The target is a putative redox protein from cyanobacteria (Cyanophyceae), annotated as a regulator of disulfide bond formation.

Target sequence: MNSLSSDTLLLDLRGVSCPLNFIRIKLKLENILSGSILEVWLDPGEPMEQVPESLTMEGCQIESISDHHEFFSIKIRCS

The binder is an antibody Fv, with its heavy chain (HC) and light chain (LC) each numbered sequentially.

Starting design: VH: QVQLVQSGAEVKKPGASVKVSCKASGYNVKGYLMNWVRQAPGQGLEWMGDIFPTFNIIQYDKKFQGRVTMTRDTSISTAYMELSRLRSDDTAVYYCARKDVLDKDDTGFDVWGQGTTVTVSS VL: DIQMTQSPSFLSASVGDRVTITCRASQGISKNLAWYQQKPEKAPKRLIYAASNLVSGVPSRFSGSGSGTEFTLTISSLQPEDFATYYCQQSYEFPLTFGQGTKLEIK

This is the structural model for those sequences.
Amino acid sequence: MNSLSSDTLLLDLRGVSCPLNFIRIKLKLENILSGSILEVWLDPGEPMEQVPESLTMEGCQIESISDHHEFFSIKIRCS
Amino acid sequence: QVQLVQSGAEVKKPGASVKVSCKASGYNVKGYLMNWVRQAPGQGLEWMGDIFPTFNIIQYDKKFQGRVTMTRDTSISTAYMELSRLRSDDTAVYYCARKDVLDKDDTGFDVWGQGTTVTVSS
Amino acid sequence: DIQMTQSPSFLSASVGDRVTITCRASQGISKNLAWYQQKPEKAPKRLIYAASNLVSGVPSRFSGSGSGTEFTLTISSLQPEDFATYYCQQSYEFPLTFGQGTKLEIK
Repeated sequence: MNSLSSDTLLLDLRGVSCPLNFIRIKLKLENILSGSILEVWLDPGEPMEQVPESLTMEGCQIESISDHHEFFSIKIRCS
Repeated sequence: QVQLVQSGAEVKKPGASVKVSCKASGYNVKGYLMNWVRQAPGQGLEWMGDIFPTFNIIQYDKKFQGRVTMTRDTSISTAYMELSRLRSDDTAVYYCARKDVLDKDDTGFDVWGQGTTVTVSS
Repeated sequence: DIQMTQSPSFLSASVGDRVTITCRASQGISKNLAWYQQKPEKAPKRLIYAASNLVSGVPSRFSGSGSGTEFTLTISSLQPEDFATYYCQQSYEFPLTFGQGTKLEIK
């Protein structure tokens, strides 16, 4: 089956502090197809200050950031 | 049977370094942080830092930044803590302790090593 | 850094007494609080995690409660084997910090 999947997987990390949030993202990325989009929900503050930067340093692309007032939604693609 | 087994006691002179090992067995290390905690004689517990062995993600308490190095050898399920430029107030028992990274609840440290006594004396 | 302050630092009590140890955080830590028991010459042993969850195999006379900044460990009927030092620990944010400890002596 050669169809491209565009399904977005979600990882809710509200209430999860650094570095556990980043660790969970990396563990999840090991279990999804290369090039898939992972949506992550993060608290404001230290999570948003550190997690996107750490992902970029690992070679991931931040596809979007959405501000939901009480939390942020980021979509990442790591190939 | 889950175990953390640490290396034996060390006696060091000021200015030296010490490297303590912590060998994990009986569980899948991929789901756990390894923490290092010390306790000076008659004193409380002091967190030094942690390492996530699978991805080599490391955090140090600022008090030890520059003197502590945490490493691992995943092929033998062993974590290491090295403390350099030792002083007499580094005399303590050094513990390794694991923490679950996947549980929804914050589990604290569920399994501890037996401790390694490090004595720094001139 | 989040400072964890235990009270009392020292407590003497009789077998059968109800004992309460408190732990106060310098800022809110939700329920990210564990309690440990440490006997002389031994590693700490986890009693309670997530403020109130009793570890399997720990006697039911131990209980934990609280959230935010105020937490308690209660021993409902003190036993001779409960002679130990007790520590709380927050894991809400880096660096992880412990209370200074409460030494419990049995009369």

The site centers on a target helix bearing nonpolar P19, L20, F22, I23 and L27 alongside charged R24, K26 and E30. The preceding loop carries G15, S17 and C18. All structures are computed, as is every judgment of stronger, weaker or unchanged binding; nothing is measured. Each variant is made from, and compared with, the current lead, initially the starting design.

## HC position 53

HC P53, in CDR-H2, makes no consistent target contact. Does P to M at position 53 gain or lose affinity?

It is predicted to lose a great deal, and no reliable bound arrangement emerges. Proline's rigid ring may shape the loop that presents HC F52 and F55.

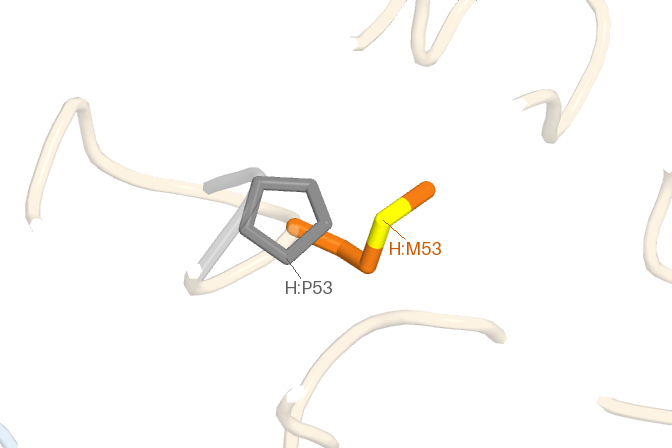
P to M at HC position 53, overlaid on the current lead's pose, with the old side chain gray and the new one orange; target residues, blue in close-ups, are too distant to appear. Throughout, dashed lines are the polar contacts of just the one model drawn; only those that persist from model to model count as bonds in the text.

## HC position 55

HC F55 rests against target K26, L27 and E30. Is F to L at position 55 expected to enhance or reduce affinity?

It is expected to reduce it sharply, and the variant cannot be placed with confidence. Leucine is hydrophobic but may lack the broad face needed to cover this stretch of helix.

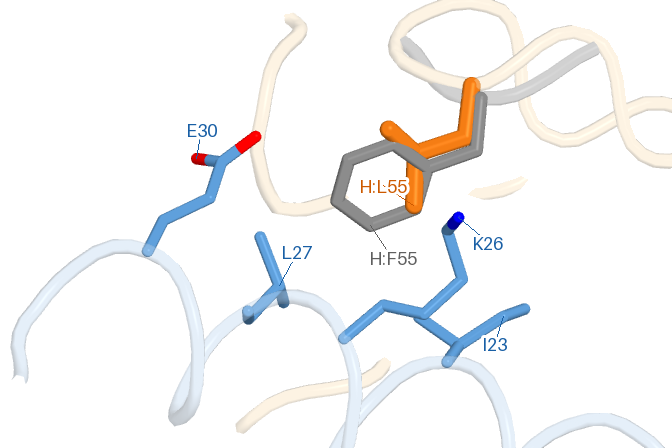
F to L at HC position 55, overlaid on the current lead's pose, with target I23, K26, L27 and E30.

## HC position 55

Does F to I at position 55, replacing the same HC ring over target K26, L27 and E30, improve complementarity?

No, predicted binding is far worse, again without a trustworthy pose. Greasiness alone seems no substitute for the ring's shape.

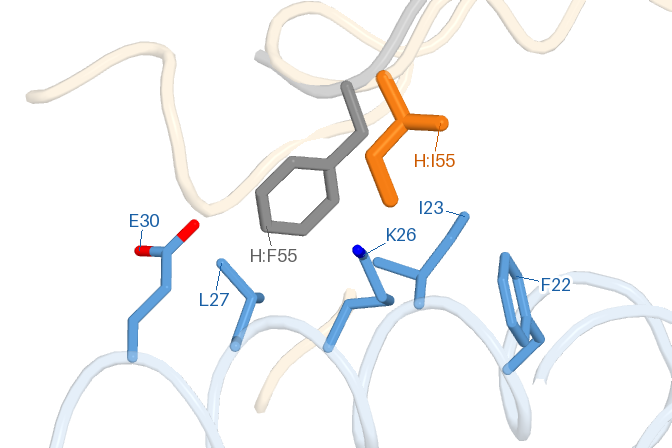
F to I at HC position 55, with target F22, I23, K26, L27 and E30.

## LC position 92

LC Y92, in CDR-L3, grazes target S17. Does Y to K at position 92 sacrifice binding strength?

No, predicted strength improves, and this variant becomes the current lead. Lysine also only grazes S17. Elsewhere, LC F94 settles against target C18, while HC L102 eases off target L27. The interface may shift subtly, but lysine's own contacts do not explain the gain.

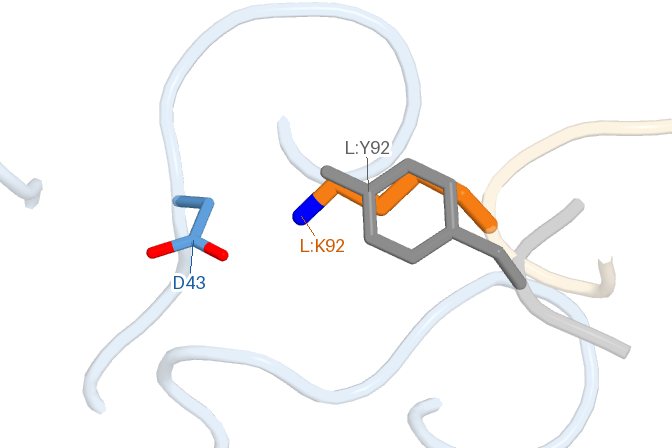
Y to K at LC position 92, with target D43.

## LC position 94

LC F94 lies against target C18 and P19. Is F to L at position 94 a gain or a loss for binding?

It is a predicted gain, and the edit is carried forward. Leucine only brushes target C18, P19 and E46. Since contact becomes lighter, the benefit may come from a smaller side chain being easier to accommodate.

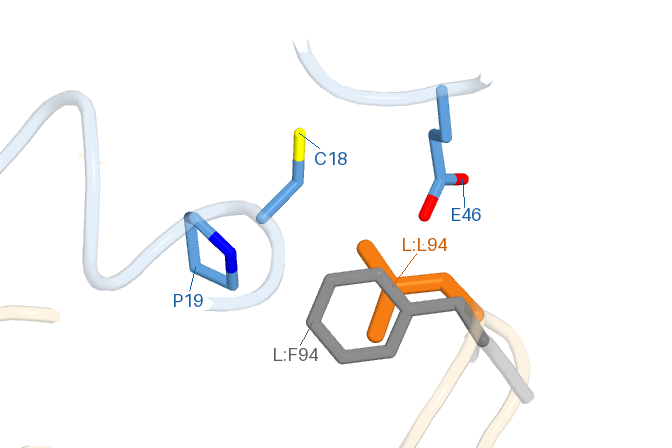
F to L at LC position 94, with target C18, P19 and E46.

## HC position 102

HC L102, in CDR-H3, lightly contacts target R24 and L27. Does L to S at position 102 make the binder less effective?

Yes, it is modelled as less effective. Serine keeps a faint contact with R24 but misses L27, suggesting that even leucine's light nonpolar cover is useful.

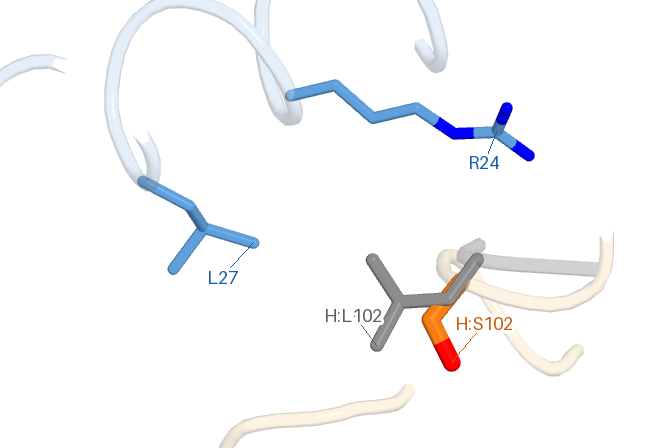
L to S at HC position 102, with target R24 and L27.

## LC position 96

LC L96, in CDR-L3, has no stable contact with the target. Does L to W at position 96 gain or lose affinity?

It gains predicted affinity and joins the current lead. Tryptophan presses against target P19 and L20. Its large indole ring probably reaches nonpolar surface at the start of the helix that leucine cannot.

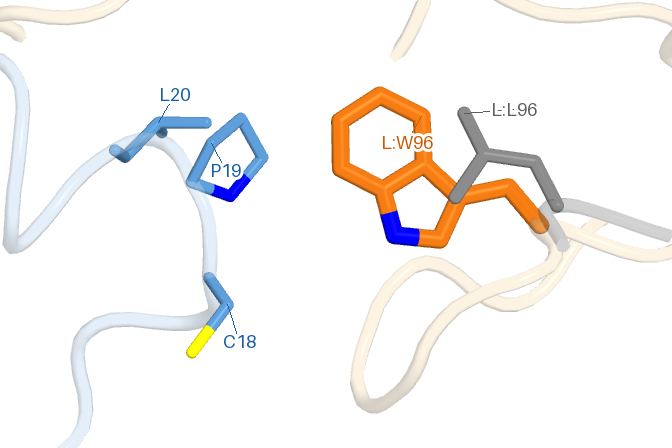
L to W at LC position 96, with target C18, P19 and L20.

## HC position 103

HC D103 shares a backbone hydrogen bond with target R24. Is D to S at position 103 expected to enhance or reduce affinity?

It is expected to do neither, so the current lead keeps aspartate. The bond persists with serine, which suggests that it does not depend on a negative side chain.

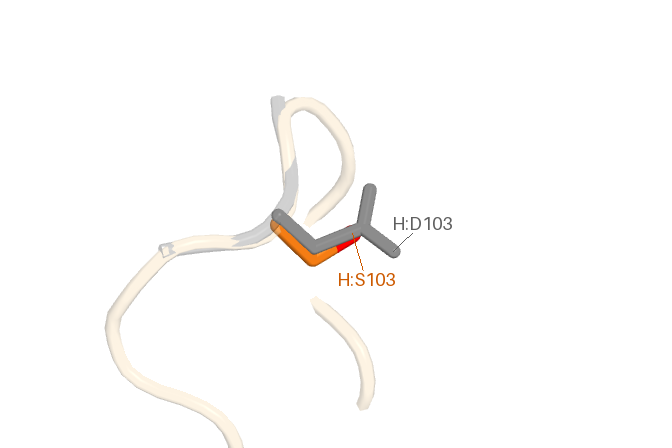
D to S at HC position 103, with no target residue near enough to show.

## HC position 102

HC L102 skims target R24 and L27. Does L to W at position 102 improve complementarity?

No, computed binding worsens greatly. Tryptophan lies against both residues and forms a backbone hydrogen bond with R24, while HC F52 and LC L94 gain packing. However, HC K30 loses its packing against target L27, and the backbone hydrogen bonds from HC D103 to target R24 and from LC S91 to target S17 disappear. The bulk seems to dislodge more valuable contacts than it adds.

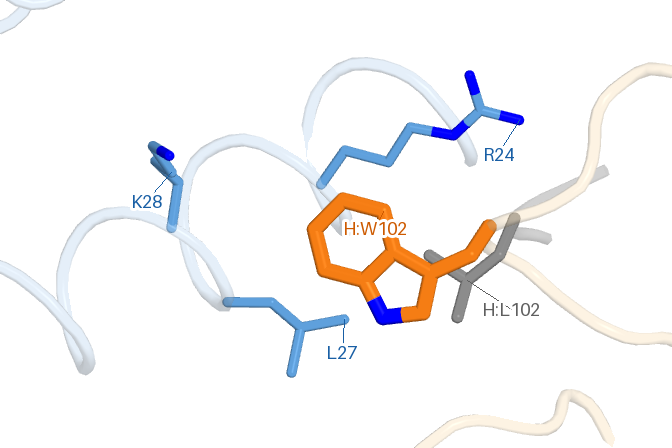
L to W at HC position 102, with target R24, L27 and K28.

## HC position 33

HC L33, in CDR-H1, sits against target P19 and I23. Does L to I at position 33 sacrifice binding strength?

No, predicted strength is about the same, and the edit is not kept. Isoleucine touches both residues more lightly, but similar size and hydrophobicity apparently suffice.

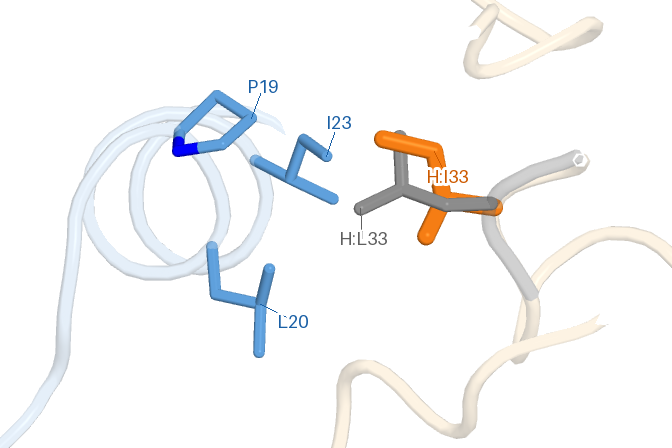
L to I at HC position 33, with target P19, L20 and I23.

## LC position 32

LC N32, in CDR-L1, brushes target G15 and S17. Is N to L at position 32 a gain or a loss?

It is predicted to be a wash, and asparagine stays. Leucine makes no lasting target contact, so the original glancing contacts probably contribute little.

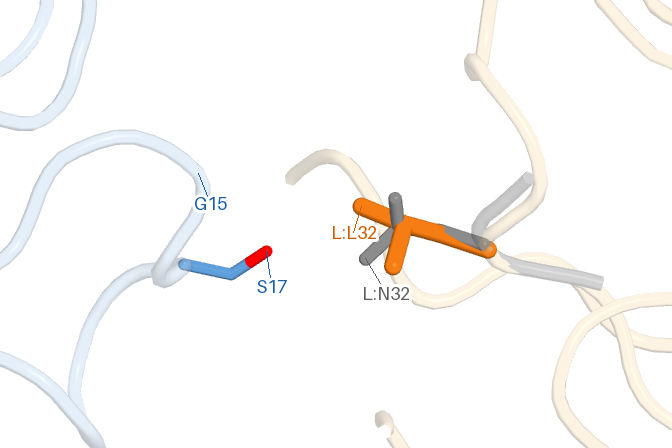
N to L at LC position 32, with target G15 and S17.

## HC position 55

HC F55 covers target K26, L27 and the acidic E30. Does F to K at position 55 make the binder less effective?

Yes, it is predicted to be far less effective. Lysine forms a salt bridge with E30, and LC N32 gains a hydrogen bond to target S17, but the ring's packing is gone. The polar contacts apparently cannot repay that loss.

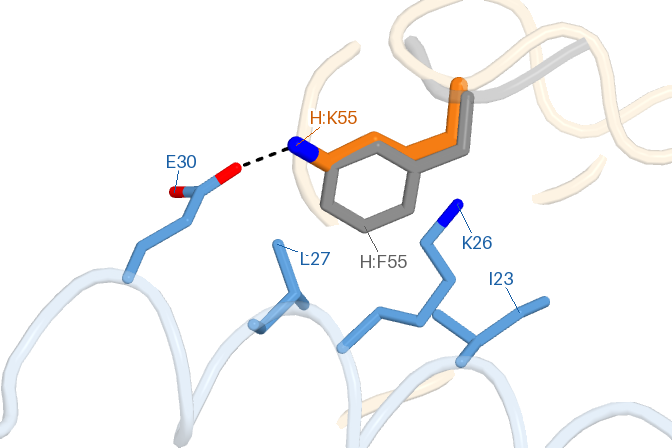
F to K at HC position 55, with target I23, K26, L27 and E30.

## HC position 52

HC F52, in CDR-H2, leans on target I23. Does F to S at position 52 gain or lose affinity?

It loses predicted affinity. Serine scarcely reaches I23, and although HC F55 now packs there, a small polar side chain likely leaves this nonpolar patch less well covered.

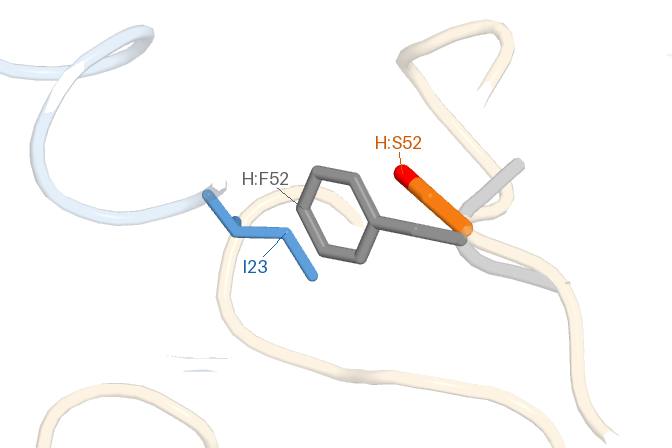
F to S at HC position 52, with target I23.

## HC position 55

HC F55 spans the target's basic K26 as well as L27 and E30. Is F to E at position 55 expected to enhance or reduce affinity?

It is expected to reduce it severely. Glutamate lies against K26 and forms a salt bridge with it, but loses L27 and brings negative charge near E30. Repulsion probably compounds the loss of the ring.

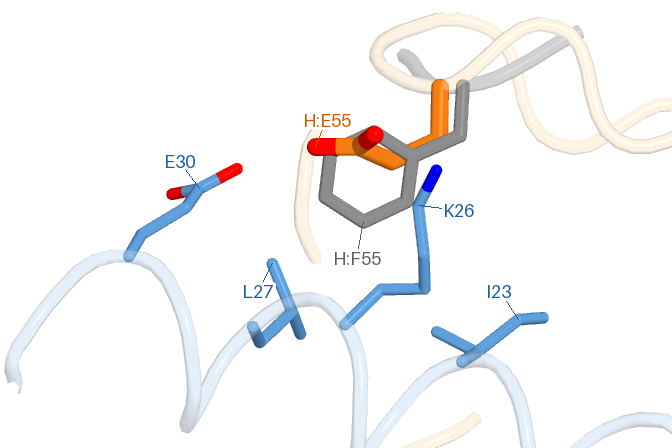
F to E at HC position 55, with target I23, K26, L27 and E30.

## LC position 91

LC S91, in CDR-L3, makes a backbone hydrogen bond with target S17. Does S to T at position 91 improve complementarity?

No, modelled binding is essentially unchanged, and serine is retained. Threonine makes the same bond, and its extra methyl group seems to add nothing.

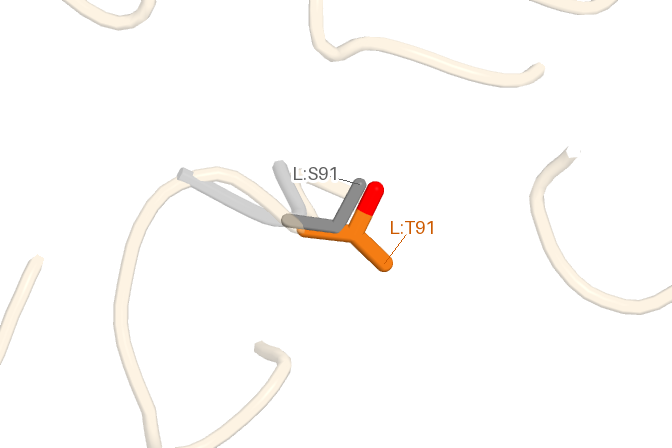
S to T at LC position 91, with no target residue near enough to show.

## LC position 94

In the current lead, LC L94 rests on target C18. Does L to F at position 94, restoring the starting residue, sacrifice binding strength?

Yes, predicted strength falls. Phenylalanine loses C18 and only grazes target E46. The smaller leucine appears to fit better with or without LC W96 present.

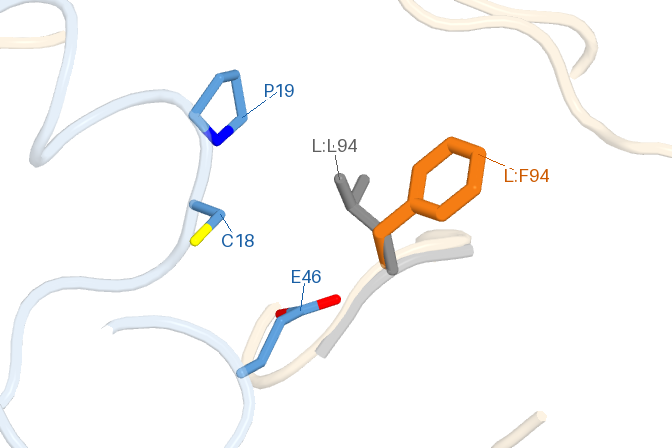
L to F at LC position 94, with target C18, P19 and E46.

## HC position 57

HC I57, in CDR-H2, lies against target F22. Is I to T at position 57 a gain or a loss?

The prediction is neither, and isoleucine remains. Threonine still meets F22, and LC L94 gains packing against target P19. Threonine's similar branching may provide all the surface needed.

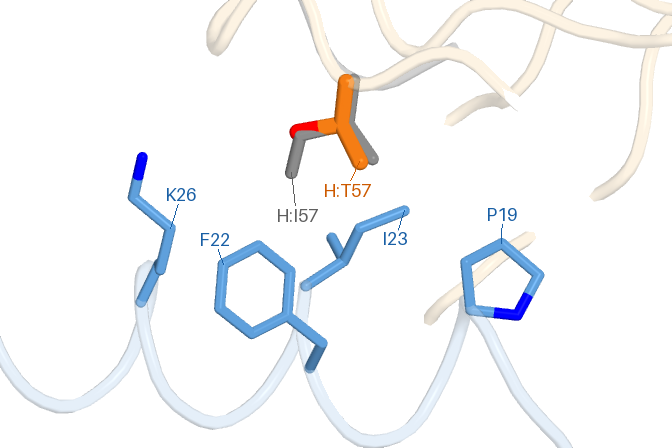
I to T at HC position 57, with target P19, F22, I23 and K26.

## HC position 53

HC P53 still has no consistent target contact. With the LC edits in place, does P to M at position 53 make the binder less effective?

Yes, it is computed to be less effective. Methionine makes no steady contact either, so contacts do not explain the loss; altered loop shape remains a plausible cause.

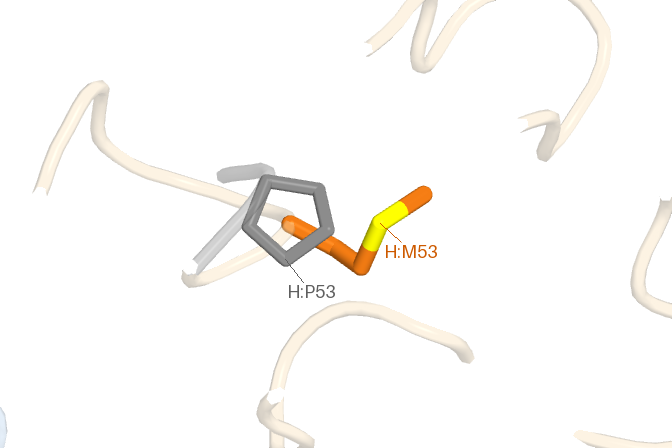
P to M at HC position 53, with no target residue near enough to show.

## What the predictions favor

The best design combines three LC edits: Y to K at position 92, F to L at position 94 and L to W at position 96. It is predicted to bind far better than the start, with a confidently modelled interface.

Final design: VH: QVQLVQSGAEVKKPGASVKVSCKASGYNVKGYLMNWVRQAPGQGLEWMGDIFPTFNIIQYDKKFQGRVTMTRDTSISTAYMELSRLRSDDTAVYYCARKDVLDKDDTGFDVWGQGTTVTVSS VL: DIQMTQSPSFLSASVGDRVTITCRASQGISKNLAWYQQKPEKAPKRLIYAASNLVSGVPSRFSGSGSGTEFTLTISSLQPEDFATYYCQQSKELPWTFGQGTKLEIK

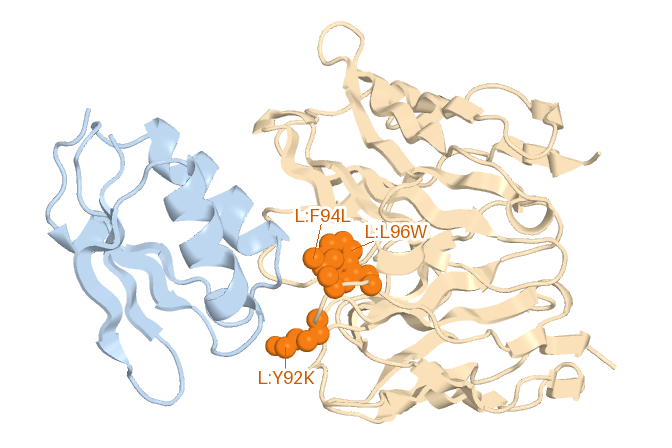
The final complex, with the target pale blue, the binder pale orange and side chains that differ from the start as orange spheres.

The predictions favor well-fitted nonpolar cover along the target helix: aromatic rings at HC 55 over K26, L27 and E30, at HC 52 over I23, and at LC 96 over P19 and L20. They prefer medium-sized leucine at LC 94 and HC 102, proline at HC 53, and lysine over tyrosine at LC 92.

Backbone hydrogen bonds link HC V101 and D103 to target R24, and LC S91 and K92 to target S17, while HC K30 forms a salt bridge with target E30. HC positions 33, 57 and 103 and LC positions 32 and 91 each tolerate the one alternative tried.

For predicted affinity, avoid trading the HC 55 ring for an aliphatic or charged side chain, even one that forms a salt bridge. Also avoid shrinking HC 52 or 102 to serine, or placing a bulky ring at HC 102 or LC 94.